Student: How does the starting nanobody sit on its target, a SPOR domain-containing protein from Acetobacteraceae?

Target: TLAALPAAAAPPSPVRSTGGVVVQLGALDSESGARSEWDRLARRAPEALQGRTPQVLRFERDGYPTMWRLRTGGFDSRDSASSFCDTIKSRGGACAVIGG

Starting nanobody: QVQLQESGGGLVQAGGSLRLSCAAAGRTISDYATGWFRQAPGKEREFVGTMEAVRGSTYYADSVKGRFIISRDNAKNTVYLQMNSLKPEDTAVYYCAATNDFFVVEEDVQYWGQGTQVTVSS

The two are predicted to dock like this:
Amino acid sequence: TLAALPAAAAPPSPVRSTGGVVVQLGALDSESGARSEWDRLARRAPEALQGRTPQVLRFERDGYPTMWRLRTGGFDSRDSASSFCDTIKSRGGACAVIGG
Amino acid sequence: QVQLQESGGGLVQAGGSLRLSCAAAGRTISDYATGWFRQAPGKEREFVGTMEAVRGSTYYADSVKGRFIISRDNAKNTVYLQMNSLKPEDTAVYYCAATNDFFVVEEDVQYWGQGTQVTVSS
């Protein structure tokens, strides 16, 4: 409980990012676009994103446009990731389970 | 399971236009990322463009950007590739593709169509 109140610093990264199953919330044409999409989803589905961290991953490959994938992890199973995605979709977002 | 059927290929003069269709059966196509690939004789299959699931944002290979447009008609469960300002180097078999991911990458494609031939004469 004591570690929950660091005085002025941002809290440490949430612990929910340790699961092997991830979801993708978007594929955007800029890093800032991916961060903006996370903020939009956090406003639309705050309970779903509480305690989760965005993963913004640049995708580069010959013959493909450069994209930034917006993902989040920490899911124990495909079922829990799928339930999360149902919530995101019900709030006007896009979501797909990746891996698993 | 999704089944994909391309149509609309054919012979067209350089500078002309052609629209390919990809009709989906079995599942709602807007739940999938969709895309188009093409393969010219003797060449590797290459990415043409993709449309994200749900939102429908589109992204294209540099070689077709500004000339090709992907669109979707959810009522017909169909994705289109409008090809404008066609060049002889666009000659290829065009394949429709779909995946559960947000961005169609060839190795992650779950469903392929059988392909439709596009031939651009000079």

Tutor: All structures and binding effects here are computed, not measured. Numbering runs sequentially along each chain. In CDR3, Phe102 lies against target residues 24–26 and 94–96, while Phe103 and Val105 meet the target's Phe59 and Tyr64, and framework Phe47 also touches Tyr64. Glu107 and CDR2's Arg55 form salt bridges with the target's Arg61 and Glu37, respectively.

Student: What does p.Glu106Trp/p.Glu107Gln do?

Tutor: Predicted affinity falls. In the parent, Glu106's backbone hydrogen-bonds to the target's Tyr64, and Glu107 pairs with Arg61. Neutral glutamine cannot form that salt bridge, which may matter, but the variant has no reliable pose.

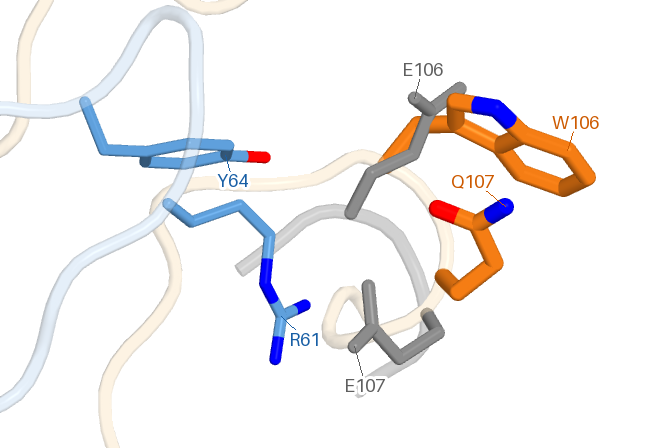
Changes p.Glu106Trp/p.Glu107Gln overlaid on the parent's pose near Arg61 and Tyr64, with old side chains gray, new ones orange and target residues blue. In every panel, a dashed line is a polar contact in that particular model; some don't hold up in repeat predictions, and the text doesn't count them.

Student: And p.Glu52Arg/p.Asp101Asn?

Tutor: It underperforms in silico. CDR2's Glu52 only grazes the target's Ala27, and CDR3's Asp101 its Gln24 and Ile98. The variant cannot be placed confidently, so contacts offer no explanation.

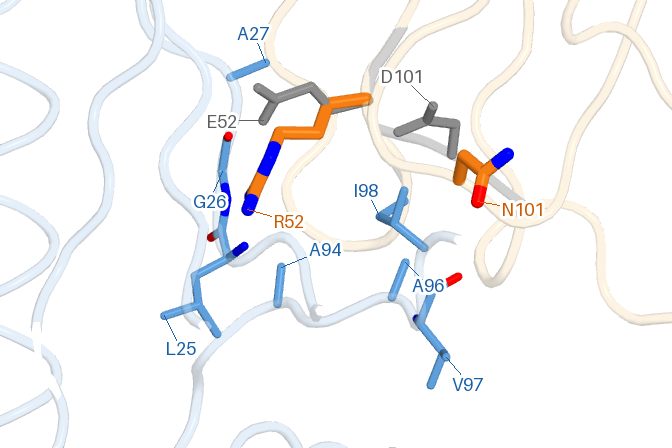
Changes p.Glu52Arg/p.Asp101Asn overlaid on the parent's pose near the target's Ala27 and Ile98.

Student: What about p.Phe102Gly/p.Glu106Trp?

Tutor: Predicted binding is about the same. Trp106 keeps the backbone bond, which needs no particular side chain. Gly102 gives up the ring's broad packing and merely brushes the target's Ala96; the contacts don't show why that is tolerated.

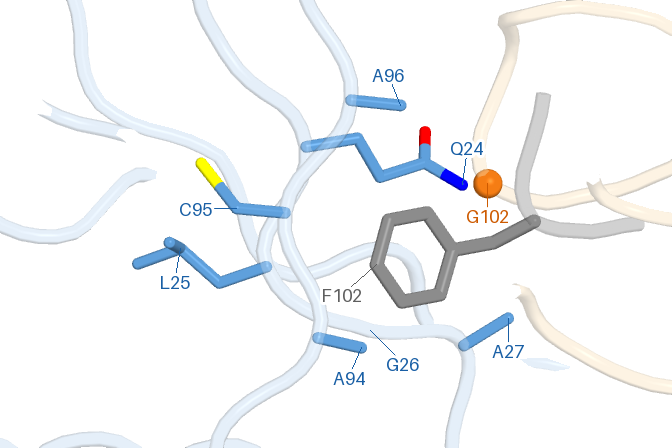
Change p.Phe102Gly beside target residues 24–27 and 94–96.

Student: How does p.Asp101Trp/p.Phe102Val fare?

Tutor: Predicted affinity is lower, with no dependable pose. A bulky ring replaces a marginal contact, and a short branched side chain replaces a well-packed ring. Either could be responsible.

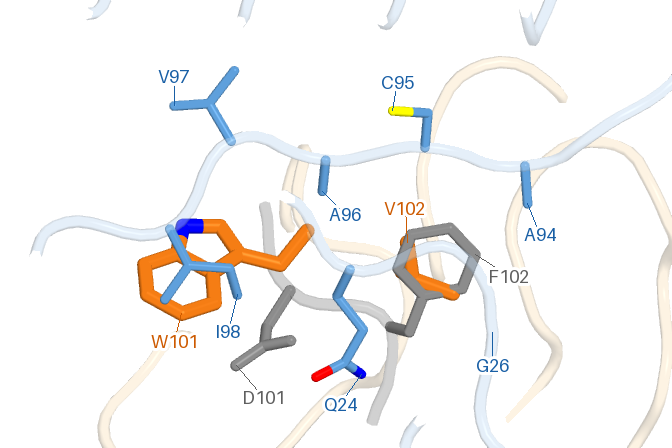
Changes p.Asp101Trp/p.Phe102Val near the target's Gln24, Ala96 and Ile98.

Student: What happens with p.Glu52Ala/p.Glu106Ala?

Tutor: Predicted binding is essentially unchanged. Ala52 loses a faint contact, and Ala106 still bonds to the target's Tyr64 through its backbone. Neither glutamate side chain seems essential.

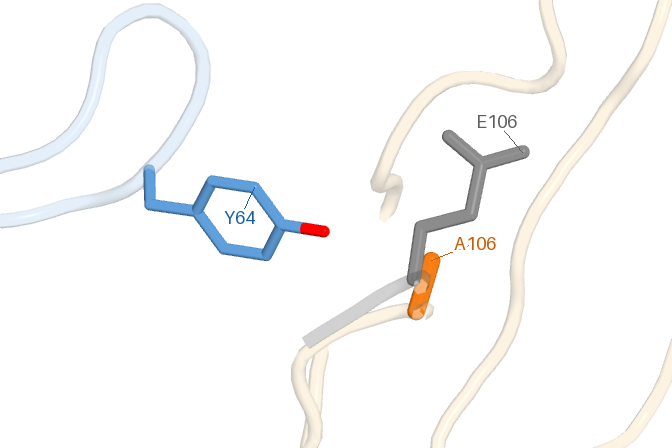
Change p.Glu106Ala beside the target's Tyr64.

Student: And p.Arg55Tyr/p.Asn100Asp?

Tutor: It performs much like the parent in silico. Tyr55 trades the salt bridge for hydrogen bonds and packing with Glu37 and Arg40 on the target's helix, perhaps an even exchange. CDR3's residue 100 still hardly reaches the target's Ala96.

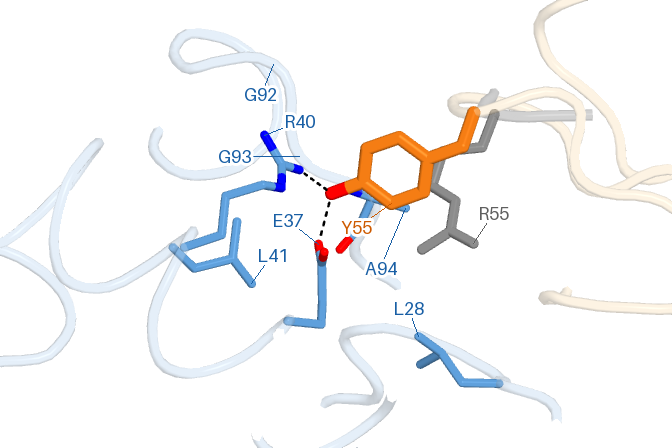
Change p.Arg55Tyr beside the target's Glu37 and Arg40.

Student: What of p.Glu52Asp/p.Asp101Asn?

Tutor: Predicted affinity rises, making this the parent. Asn101 packs against the target's Ala96, and CDR2's Val54 gains contact with its Gly93 and Ala94. The earlier Arg52 variant also carries Asn101, so aspartate suits position 52 better than arginine, although it makes no stable target contact.

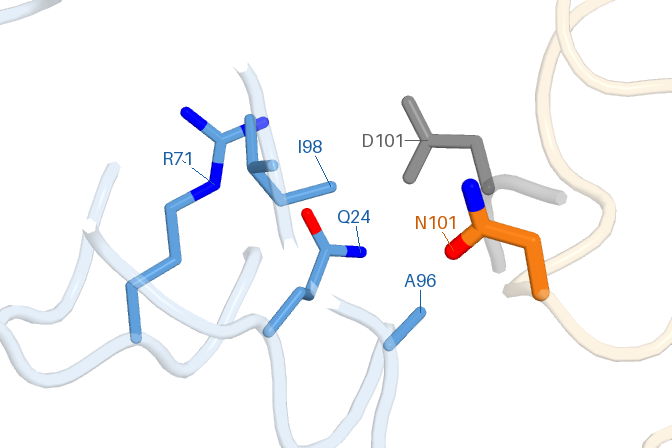
Change p.Asp101Asn near the target's Gln24, Ala96 and Ile98.

Student: How about p.Phe102Leu/p.Glu107Asp?

Tutor: Predicted binding is reduced. Asp107 keeps the salt bridge, but Leu102 no longer reaches the target's Cys95 and Ala96, and Val54 leaves its Gly93. Thinner packing may contribute.

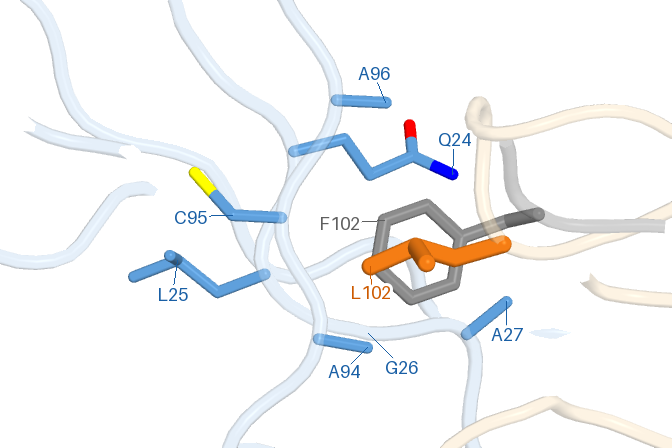
Change p.Phe102Leu beside target residues 24–27 and 94–96.

Student: And p.Val54Pro/p.Phe102Leu?

Tutor: This underperforms in silico. Both new residues keep their predecessors' contacts, and the binder's Tyr59 gains a hydrogen bond to the backbone of the target's Ala27, so the contacts don't explain it.

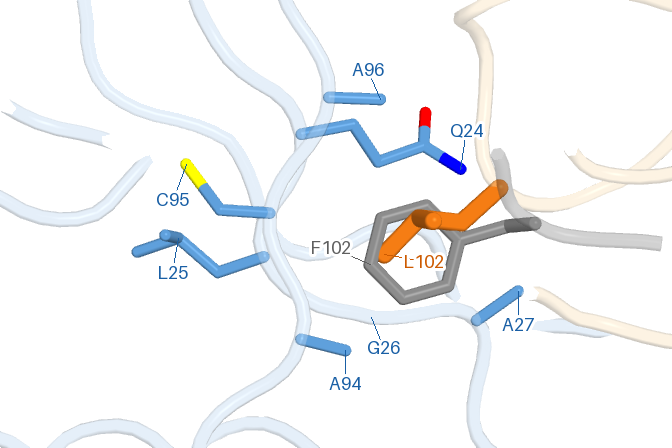
Change p.Phe102Leu near the target's Leu25, Gly26 and Ala94.

Student: What does p.Ala53Pro/p.Val54Pro do?

Tutor: Predicted affinity is higher, and both changes are kept. Unlike Ala53, Pro53 packs against the target's Ala94, while Pro54 retains Gly93 and Ala94. Proline restricts the backbone, so the pair may hold CDR2 in a shape that fits this loop.

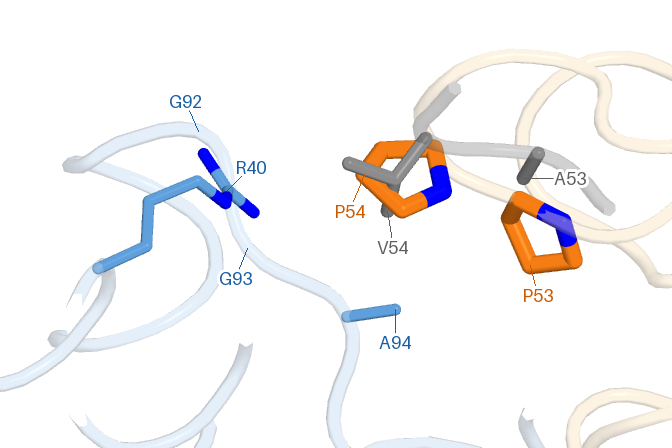
Changes p.Ala53Pro/p.Val54Pro beside the target's Gly92, Gly93 and Ala94.

Student: And p.Arg55Tyr/p.Asp108Glu?

Tutor: It outperforms the parent in silico and replaces it. Arg55 sits near the target's like-charged Arg40; neutral Tyr55 hydrogen-bonds and packs with both Glu37 and Arg40. In CDR3, the longer Glu108 forms a salt bridge with the target's Arg69, which Asp108 only skims. Tyr55 brings no gain in its earlier pairing, so Glu108 may matter, but neither is tested alone.

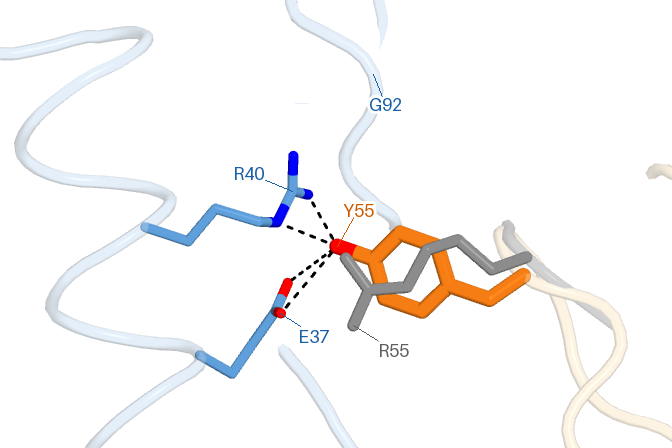
Change p.Arg55Tyr with the target's Glu37, Arg40 and Gly92.

Student: What about p.Glu106Phe/p.Glu108Trp?

Tutor: Predicted affinity falls. Phe106 preserves the backbone bond, while Trp108 swaps the salt bridge for packing on the target's Ile98. Since position 106 tolerates other side chains, the lost charge pair is the likelier cause.

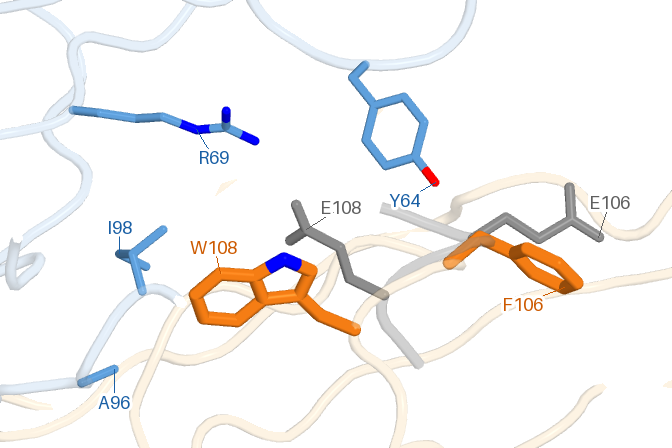
Changes p.Glu106Phe/p.Glu108Trp near the target's Tyr64, Arg69 and Ile98.

Student: How does p.Asn101Asp/p.Phe102Tyr fare?

Tutor: Predicted affinity is lower. Asp101 packs on the target's Ala96, but Tyr102 meets only Gln24 and Ala96, abandoning most of phenylalanine's patch. The hydroxyl may fit poorly, or the restored charge at 101 may be unwelcome.

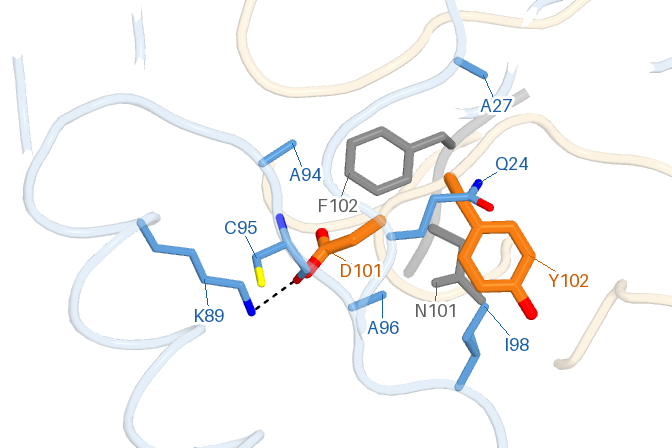
Changes p.Asn101Asp/p.Phe102Tyr near the target's Gln24, Ala94 and Ala96.

Student: And p.Pro53Thr/p.Pro54Ala?

Tutor: Predicted binding is sharply reduced. Residue 53 grazes the target's Ala94 either way, but Ala54 loses Gly93 and Ala94, and Tyr55 stops packing on Glu37. That is consistent with the prolines bracing CDR2.

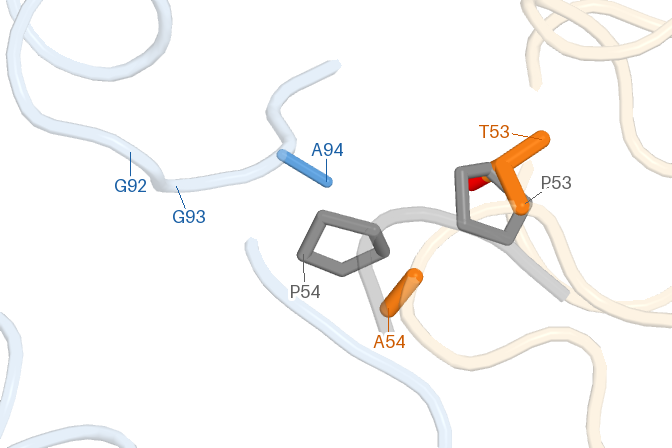
Changes p.Pro53Thr/p.Pro54Ala beside the target's Gly92, Gly93 and Ala94.

Student: What happens with p.Phe102Ser/p.Phe103Tyr?

Tutor: It underperforms in silico. Tyr103 adds the target's Ala27 and Pro65 to its contacts. Ser102 hydrogen-bonds to the target's Gly26 backbone but loses most packing, and Pro54 leaves Ala94. Since the Gly102 variant holds level, lost bulk alone is a doubtful explanation.

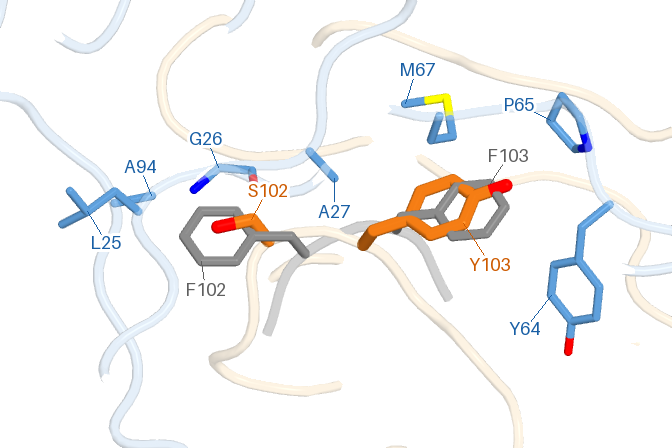
Changes p.Phe102Ser/p.Phe103Tyr near the target's Gly26, Tyr64 and Met67.

Student: And p.Phe102Leu/p.Val104Leu?

Tutor: Predicted binding is improved, and this becomes the parent. Leu102 covers much of the same patch, exchanging the target's Gln24 and Ala27 for Ala96. Asn101 gains a backbone hydrogen bond to Gln24 and packs on Ile98, while residue 104 still just brushes Tyr64. Leu102 also appears in two underperforming variants, so its effect probably depends on its neighbors.

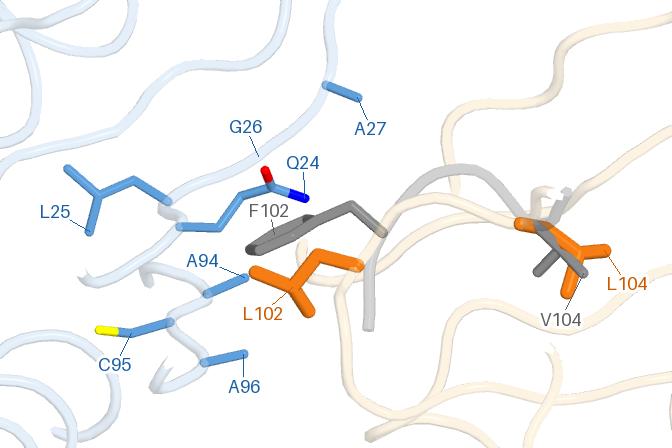
Changes p.Phe102Leu/p.Val104Leu with target residues 24–27 and 94–96.

Student: Which design is best overall?

Tutor: That last variant, with far higher predicted affinity than the start and a confidently modelled interface. It carries p.Glu52Asp/p.Ala53Pro/p.Val54Pro/p.Arg55Tyr/p.Asp101Asn/p.Phe102Leu/p.Val104Leu/p.Asp108Glu.

Final nanobody: QVQLQESGGGLVQAGGSLRLSCAAAGRTISDYATGWFRQAPGKEREFVGTMDPPYGSTYYADSVKGRFIISRDNAKNTVYLQMNSLKPEDTAVYYCAATNNLFLVEEEVQYWGQGTQVTVSS

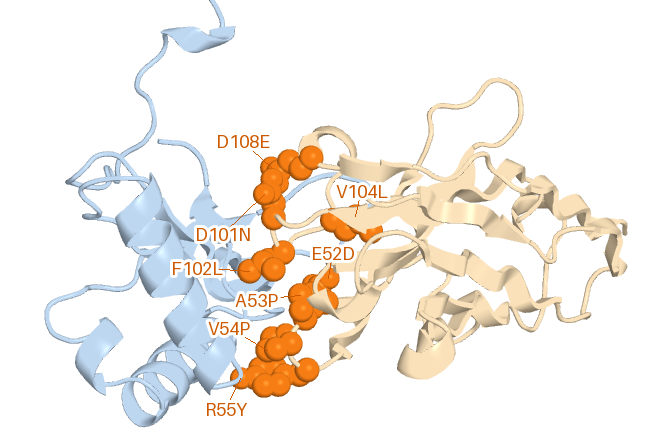
The final complex, with the target pale blue, the binder pale orange and side chains that differ from the start as orange spheres.

Student: So what does this target want from a binder?

Tutor: The predictions favor a hydrophobic center: leucine or phenylalanine at binder position 102 against the target's Leu25, Gly26 and Ala94, with Phe103, Val105 and Phe47 covering its Phe59–Met67 region. In CDR2, they favor paired prolines at 53 and 54 against the target's Gly92–Ala94 loop, and Tyr55 against its helix. Acidic residues at 107 and 108 complement the target's Arg61 and Arg69, neutral asparagine suits 101, and 106 contributes mainly its backbone.

They disfavor removing the prolines or either of those acidic charges, arginine at 52, tryptophan at 101, and serine or tyrosine at 102. Every variant combines two changes, so most of these preferences remain inferences.